Q: What surface does this minibinder cover on its target, an Abi family protein from Lachnospiraceae?

Target: MQTPKKFSSFSDQVFWISDEKGIKIKDREYAEEMLRQIGYFPLMGGYKHLFRISNTKKYKVGTSFEEIVSLYKFDAELRELFFKYLLQIERQMRSLMSYYFTEMYGTVSICSH

Starting binder: DLELARELAREVLRAFRRYEAEVAALSDDDDDDDDRRDRRDRFQAALDRVISSSPHRPFFRVLKQLIDAALDDDDDDDDD

Predicted structure:
Amino acid sequence: MQTPKKFSSFSDQVFWISDEKGIKIKDREYAEEMLRQIGYFPLMGGYKHLFRISNTKKYKVGTSFEEIVSLYKFDAELRELFFKYLLQIERQMRSLMSYYFTEMYGTVSICSH
Amino acid sequence: DLELARELAREVLRAFRRYEAEVAALSDDDDDDDDRRDRRDRFQAALDRVISSSPHRPFFRVLKQLIDAALDDDDDDDDD
């Protein structure tokens, strides 16, 4: 089952970003690659509030697409760092719980011999 | 946990410095105070979003304090 949907090449997306939205594109090939790897909506929809003039759909003068990509990559790096450290916190909590269970229940078992 | 918060703060600041350098390299002109403030604000927004969606709020509150202190030291020490 296929639903109709609008097709836009990555080249068309780059053109739309520059002409329709007024966003600078300093490296077109890089922009096409980032759109291919990440997607239009995560990049253009996820961070628009941080780059637009308040209460408008106009972007701040001098906003570049590469700036938006840099923020996306930084945000992804933060999420990876936080996930890594949350796993370490969880492991330490499990180790502490296991230790206190063994102290409370394992001491009775060990001493009965 | 304080040692884990210090380690994470160092990694976060390293990532922020990389982001800051990457965006500064995109500028046609020298950075001004408004450009630096905008990057700091975007960093703070990203950090707050990740913290608010994470468990262990007391740990991440300490983390944010460590990061904020480190950023203040960098700014204040530039006064000569």

A: Its three helices cover a largely helical face. Target F74, L78, L81, F82, Y85 and I89 form a hydrophobic strip, bordered by charged residues such as E67, D75 and E77. Every structure here, and every gain, loss or tie, is computed rather than measured.

Q: Each round mutates the template, the best binder so far. What does E11->Y do, where the first helix meets target L81?

A: Computed binding goes down. The tyrosine keeps target L81 and adds Y85, so the contacts don't explain the drop.

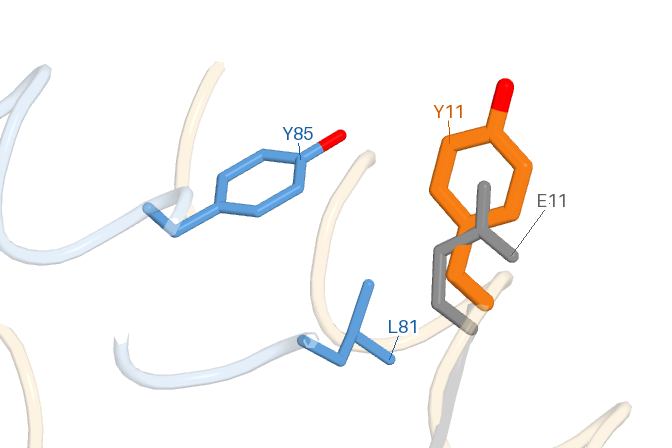
E11->Y beside target L81 and Y85, with the old side chain gray, the new one orange and target residues blue. Here and below, any dashes link polar atoms that lie close in one sampled model; the discussion ignores those that don't recur across predictions.

Q: What about D1->E + L47->D? D1 grazes target Q92, and L47, in the second helix, rests on target F82.

A: The pair is expected to hurt, and the binder cannot be placed reliably. A charge against an aromatic ring is the likelier culprit, though neither mutation is isolated.

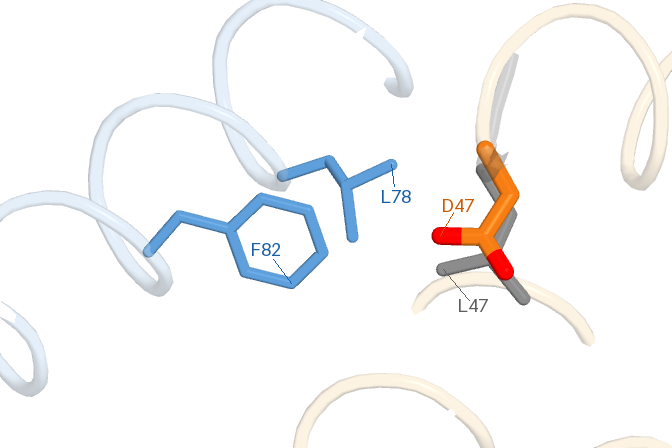
L47->D with target L78 and F82.

Q: In Y19->N + F59->Y + L63->Y, Y19 lies across target S70, L71 and F74, while the third helix's F59 and L63 meet target I89 and F82, respectively.

A: This comes out behind in the prediction. N19 hydrogen-bonds to target S70 and E77 but loses L71. Y59 has no lasting contact, and Y63 shifts to target I89. The new polar bonds may not repay the disturbed hydrophobic packing.

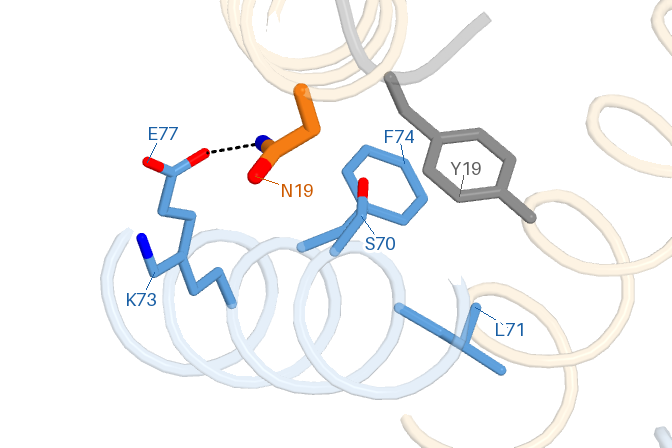
Y19->N with target S70, L71, F74 and E77.

Q: And E22->T + R42->M? E22 hydrogen-bonds to target S70. R42 bonds to the backbone of target L50, touches F51 and L71, and pairs with E67, near the like-charged K60.

A: Computed binding holds about level. T22 only brushes target S70, and M42 leans on target L50. Those polar bonds seem dispensable, or their loss is offset, perhaps by a new hydrogen bond from binder H56 to target E90.

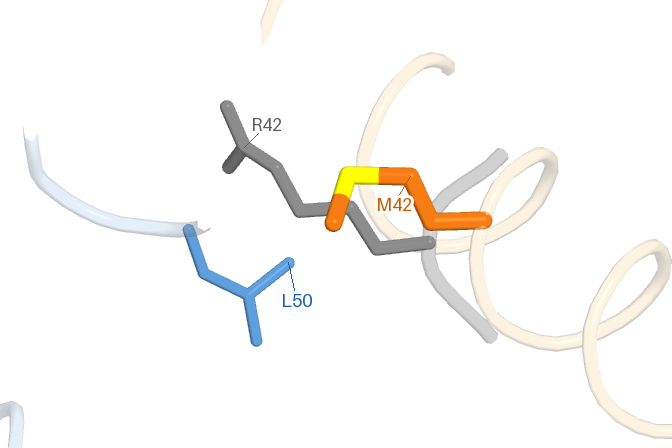
R42->M near target L50, with the old binder overlaid on the new pose.

Q: L8->Y + E11->L + R42->L changes that arginine too. L8 nestles among target L81, F82 and Y85, and E11 touches target L81.

A: It is a far poorer predicted binder, with no dependable pose. Tyrosine may crowd the space L8 fills, but the other mutations could share the blame.

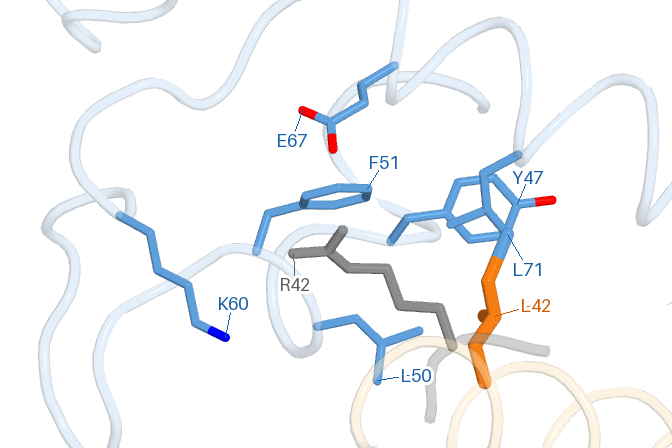
R42->L with target L50, F51, K60, E67 and L71.

Q: What happens with R18->I, at a salt bridge to target E77?

A: The prediction hardly moves. I18 makes no stable contact, suggesting that this bridge contributes little.

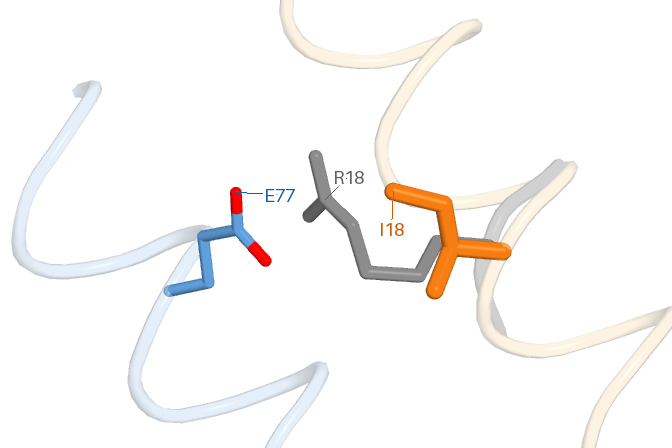
R18->I with target E77.

Q: How does V50->L fare, where the second helix touches target F82?

A: It comes out ahead in the prediction and becomes the template. Leucine still meets target F82, and its longer side chain probably fills the space there better.

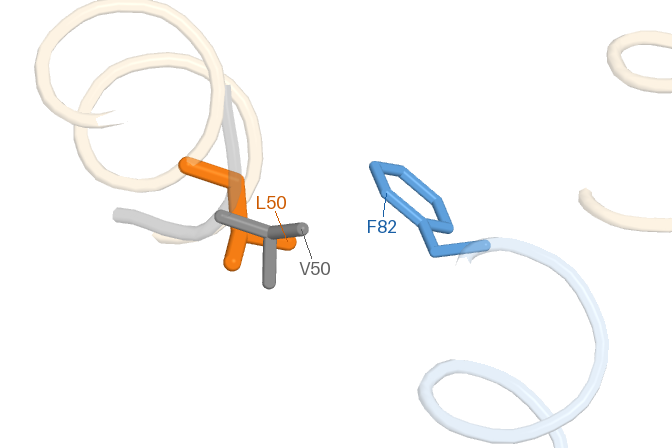
V50->L beside target F82, with the old binder overlaid on the new pose.

Q: In F16->I + Y19->V, both rings touch target F74, and Y19 also reaches S70 and L71.

A: Computed binding falls. Both replacements keep target F74, but V19 misses L71, and binder E22 loses its bond to target S70. Shorter, branched side chains may cover this patch less well.

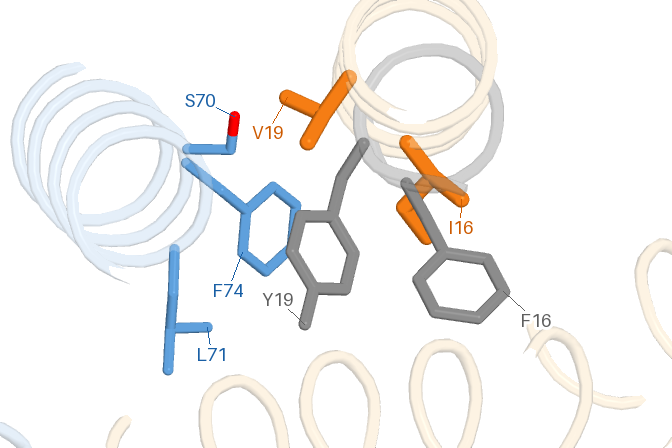
F16->I + Y19->V with target S70, L71 and F74.

Q: What of S54->M, at a loop position with no regular target contact?

A: Predicted binding is essentially unchanged, so the template stays. Methionine reaches target F82, apparently without adding much.

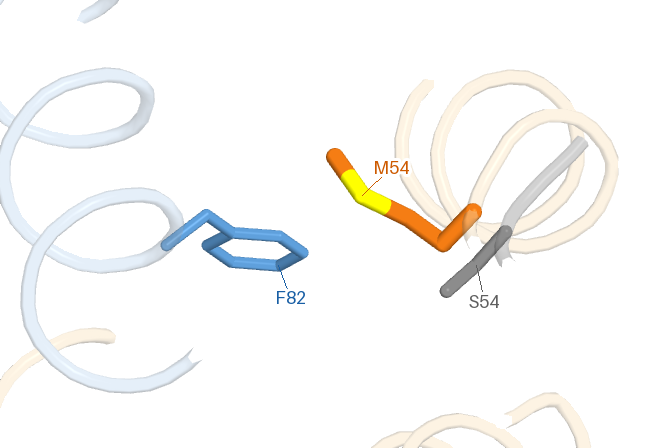
S54->M with target F82.

Q: Consider A15->E + E22->L + F60->L. A15 sits against target F74 and E77, E22 is by target S70, and F60 contacts target F82 and L86.

A: These are expected to hurt badly, and no trustworthy pose emerges. Glutamate at 15 could both crowd the interface and repel target E77, while losing the ring at 60 may loosen the packing.

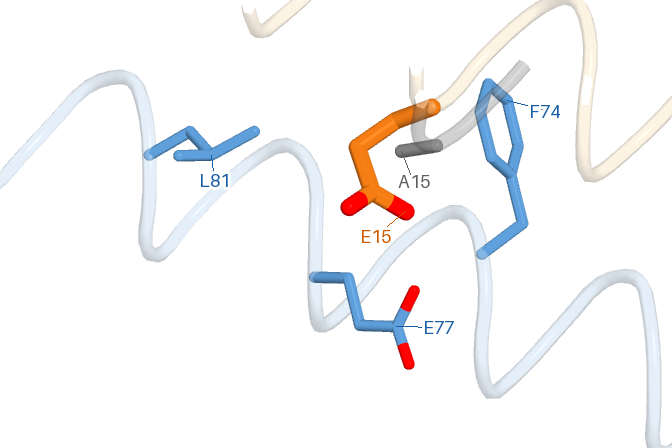
A15->E with target F74, E77 and L81.

Q: What about F16->R + R18->E + V23->A? F16 touches target F74, R18 pairs with target E77, and V23 skims target E67.

A: This is a better predicted binder, and all three are carried forward. R16 only grazes target F74, A23 brushes target S70, and E18 sits near the like-charged target E77. Binder R14 now bridges to that glutamate, which may compensate, but the contacts don't clearly explain the gain.

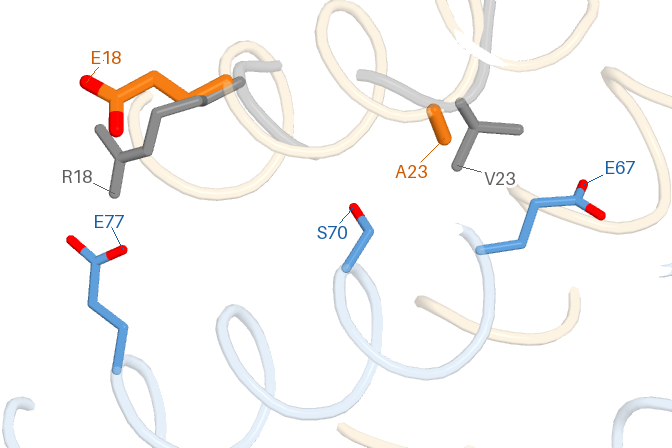
R18->E + V23->A with target E67, S70 and E77.

Q: Take R16->Q + L50->A + L63->E. R16 is at the edge of target F74, binder L50 now lies against target L78, R79 and F82, and L63 meets target F82.

A: Computed binding drops steeply, leaving the pose uncertain. Shrinking one neighbour of target F82 and charging another plausibly spoils its hydrophobic surroundings.

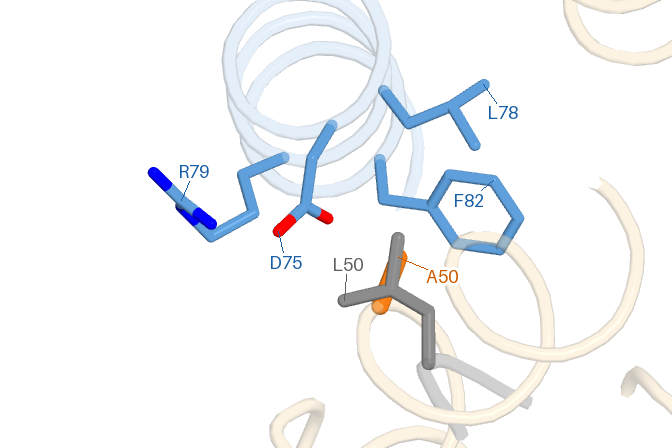
Binder L50->A with target D75, L78, R79 and F82.

Q: And L26->A + F43->L? L26 touches target E66 and E67, with a backbone hydrogen bond to target K26. F43 meets target F74.

A: The pair comes out far behind in the prediction. Both smaller residues keep those partners, but binder L50 loses target R79 and binder I51 loses target F82. The second helix may sit less snugly.

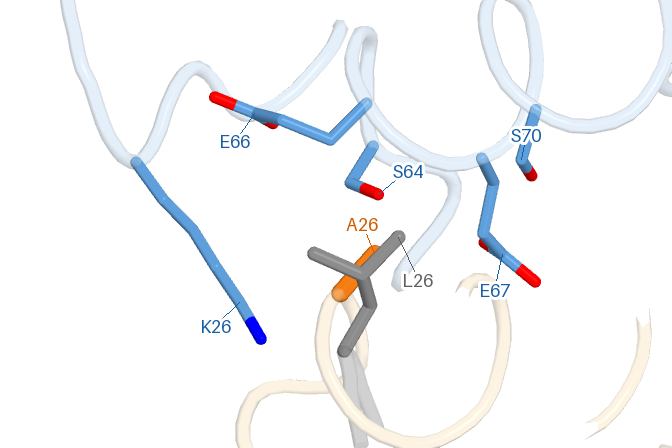
L26->A with target K26, E66 and E67.

Q: What does R16->F + E22->S + D68->E do? R16 brushes target F74, E22 rests against target S70, and D68 has no settled contact.

A: It is expected to hurt. F16 regains contact with target F74, S22 scarcely reaches target S70, and E68 stays clear. The shorter residue at 22 might matter, but threonine was tolerated there alongside R42->M, so the cause is unclear.

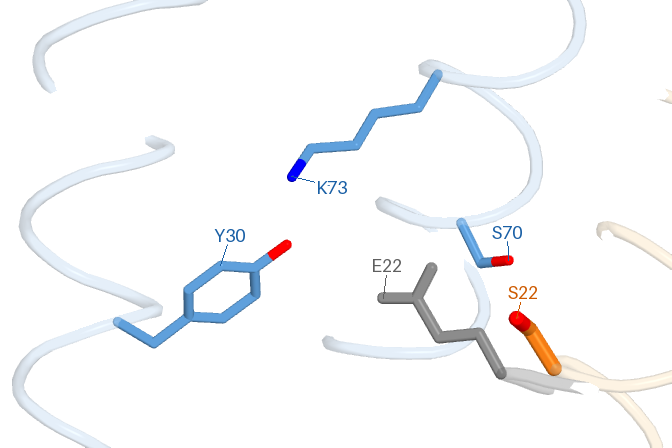
E22->S with target S70 and K73.

Q: What about F43->L alone, against target F74?

A: Computed binding goes down. Leucine still touches target F74, but binder contacts with target R79, K84 and M93 disappear, so the ring may help seat the whole binder. The larger drop with L26->A suggests that shortening L26 has its own cost.

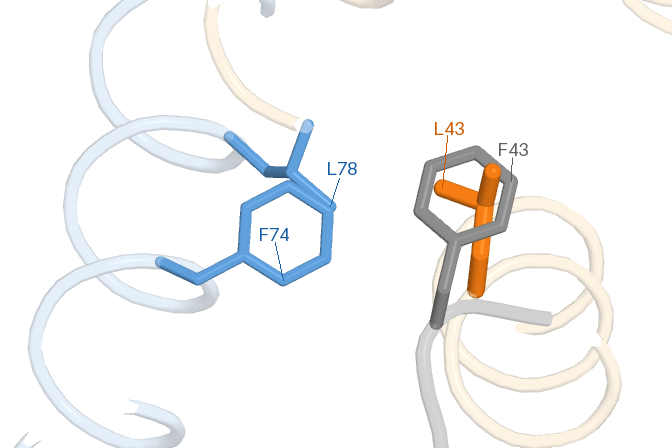
F43->L with target F74 and L78.

Q: In R16->H + Y19->I + R42->V, R16 grazes target F74, Y19 spans target S70, L71 and F74, and R42 contacts target L50, F51 and L71.

A: The result is a much poorer predicted binder that cannot be positioned with confidence. Shortening both Y19 and R42 may leave target L71 uncovered.

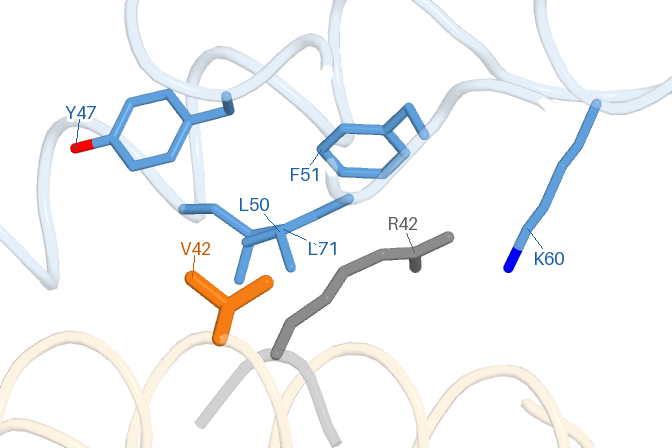
R42->V with target L50, F51, K60 and L71.

Q: How about S54->M + V62->T? S54 now lightly touches target F82, and V62, in the third helix, has no consistent contact.

A: Computed binding goes up, and both join the template. M54 reaches target F82 and L86, while T62 stays off the target. Methionine alone was neutral on an earlier template, so the gain could depend on T62 or on the intervening mutations.

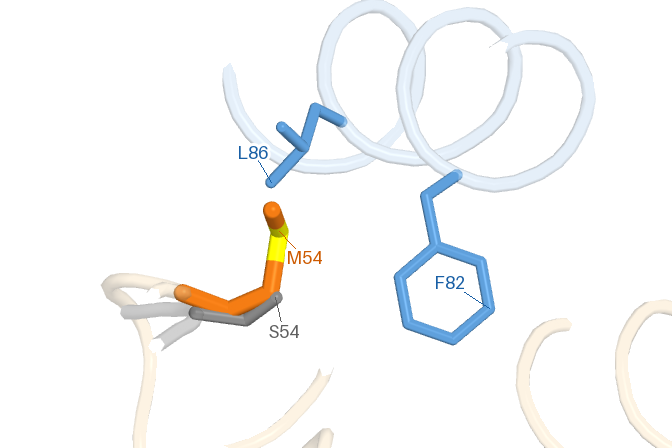
S54->M with target F82 and L86.

Q: Now V12->I + A46->L + L50->F. V12 touches target L78, A46 just reaches target F74, D75 and L78, and binder L50 meets target L78, R79 and F82.

A: The set comes out ahead in the prediction and becomes the template. I12 adds target F82, L46 settles against target L71, F74, D75 and L78, and F50 adds target D75. Together, the larger hydrophobic side chains probably fill gaps around target L78.

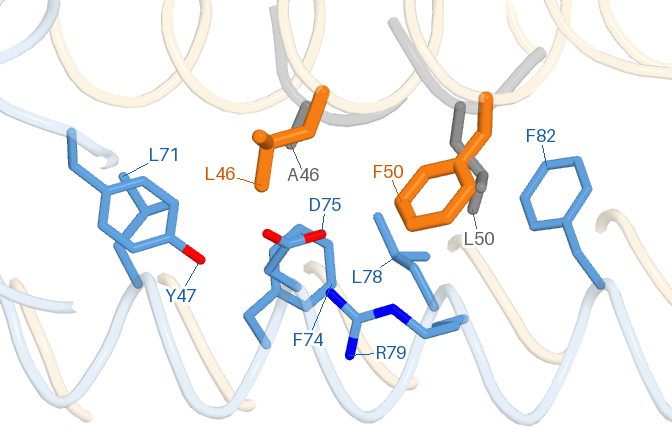
Binder A46->L + L50->F with target L71, F74, D75, L78, R79 and F82.

Q: And D1->Y + E7->D + L26->G? D1 skims target Q92, E7 touches target Y85, and L26 lies on target E66 and E67 while bonding to K26.

A: Computed binding falls sharply. Y1 brushes target I89 and M93, and D7 keeps target Y85. G26 retains only the backbone bond, and binder L46 loses target L78. Glycine may both remove packing and loosen the helix end, though its share is not isolated.

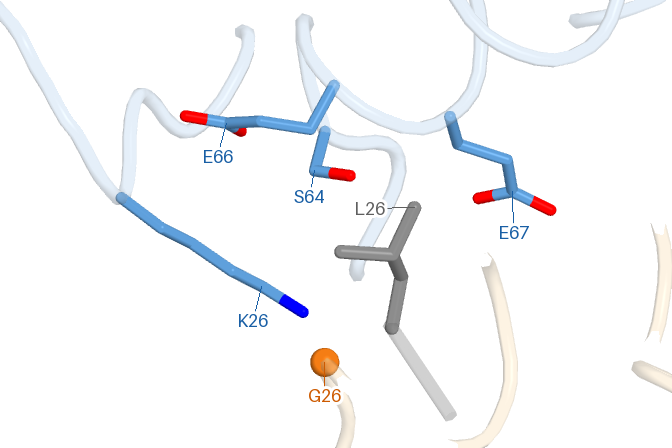
L26->G with target K26, E66 and E67.

Q: Which design is best overall?

A: The one completed by V12->I + A46->L + L50->F, which also carries F16->R + R18->E + V23->A and S54->M + V62->T. It is a far better predicted binder than the start, with a confidently modelled interface.

Final binder: DLELARELAREILRARREYEAEAAALSDDDDDDDDRRDRRDRFQALLDRFISSMPHRPFFRTLKQLIDAALDDDDDDDDD

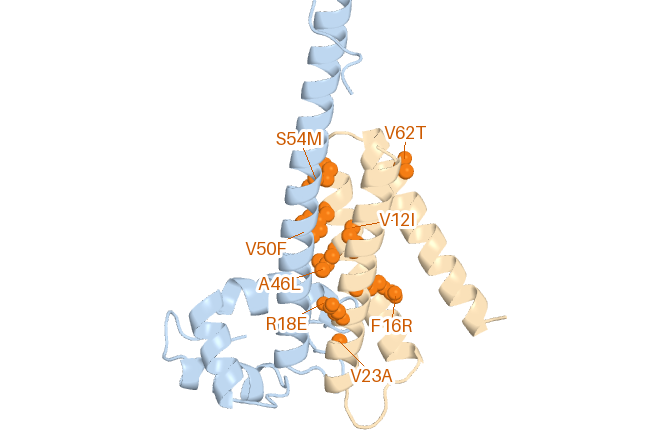
The final complex, with the target pale blue, the binder pale orange and side chains that differ from the start as orange spheres.

Q: So what does this target want from a binder?

A: The predictions favor well-filled hydrophobic contact along target F74, L78 and F82. Single mutations support phenylalanine over leucine at binder position 43, and leucine over valine at 50. Grouped mutations support I12, L46 and F50 together and, less directly, keeping binder L8, a small A15, an aromatic Y19, L26, and nonpolar L47, F59, F60 and L63.

The polar rim seems more forgiving: binder R18's salt bridge is dispensable, and methionine at 42 is tolerated alongside T22, although glutamate is favored over tyrosine at 11. The predictions argue against charges facing target F82, against shrinking binder residues 19, 26, 43 or 50, and against assuming that an extra contact is a gain.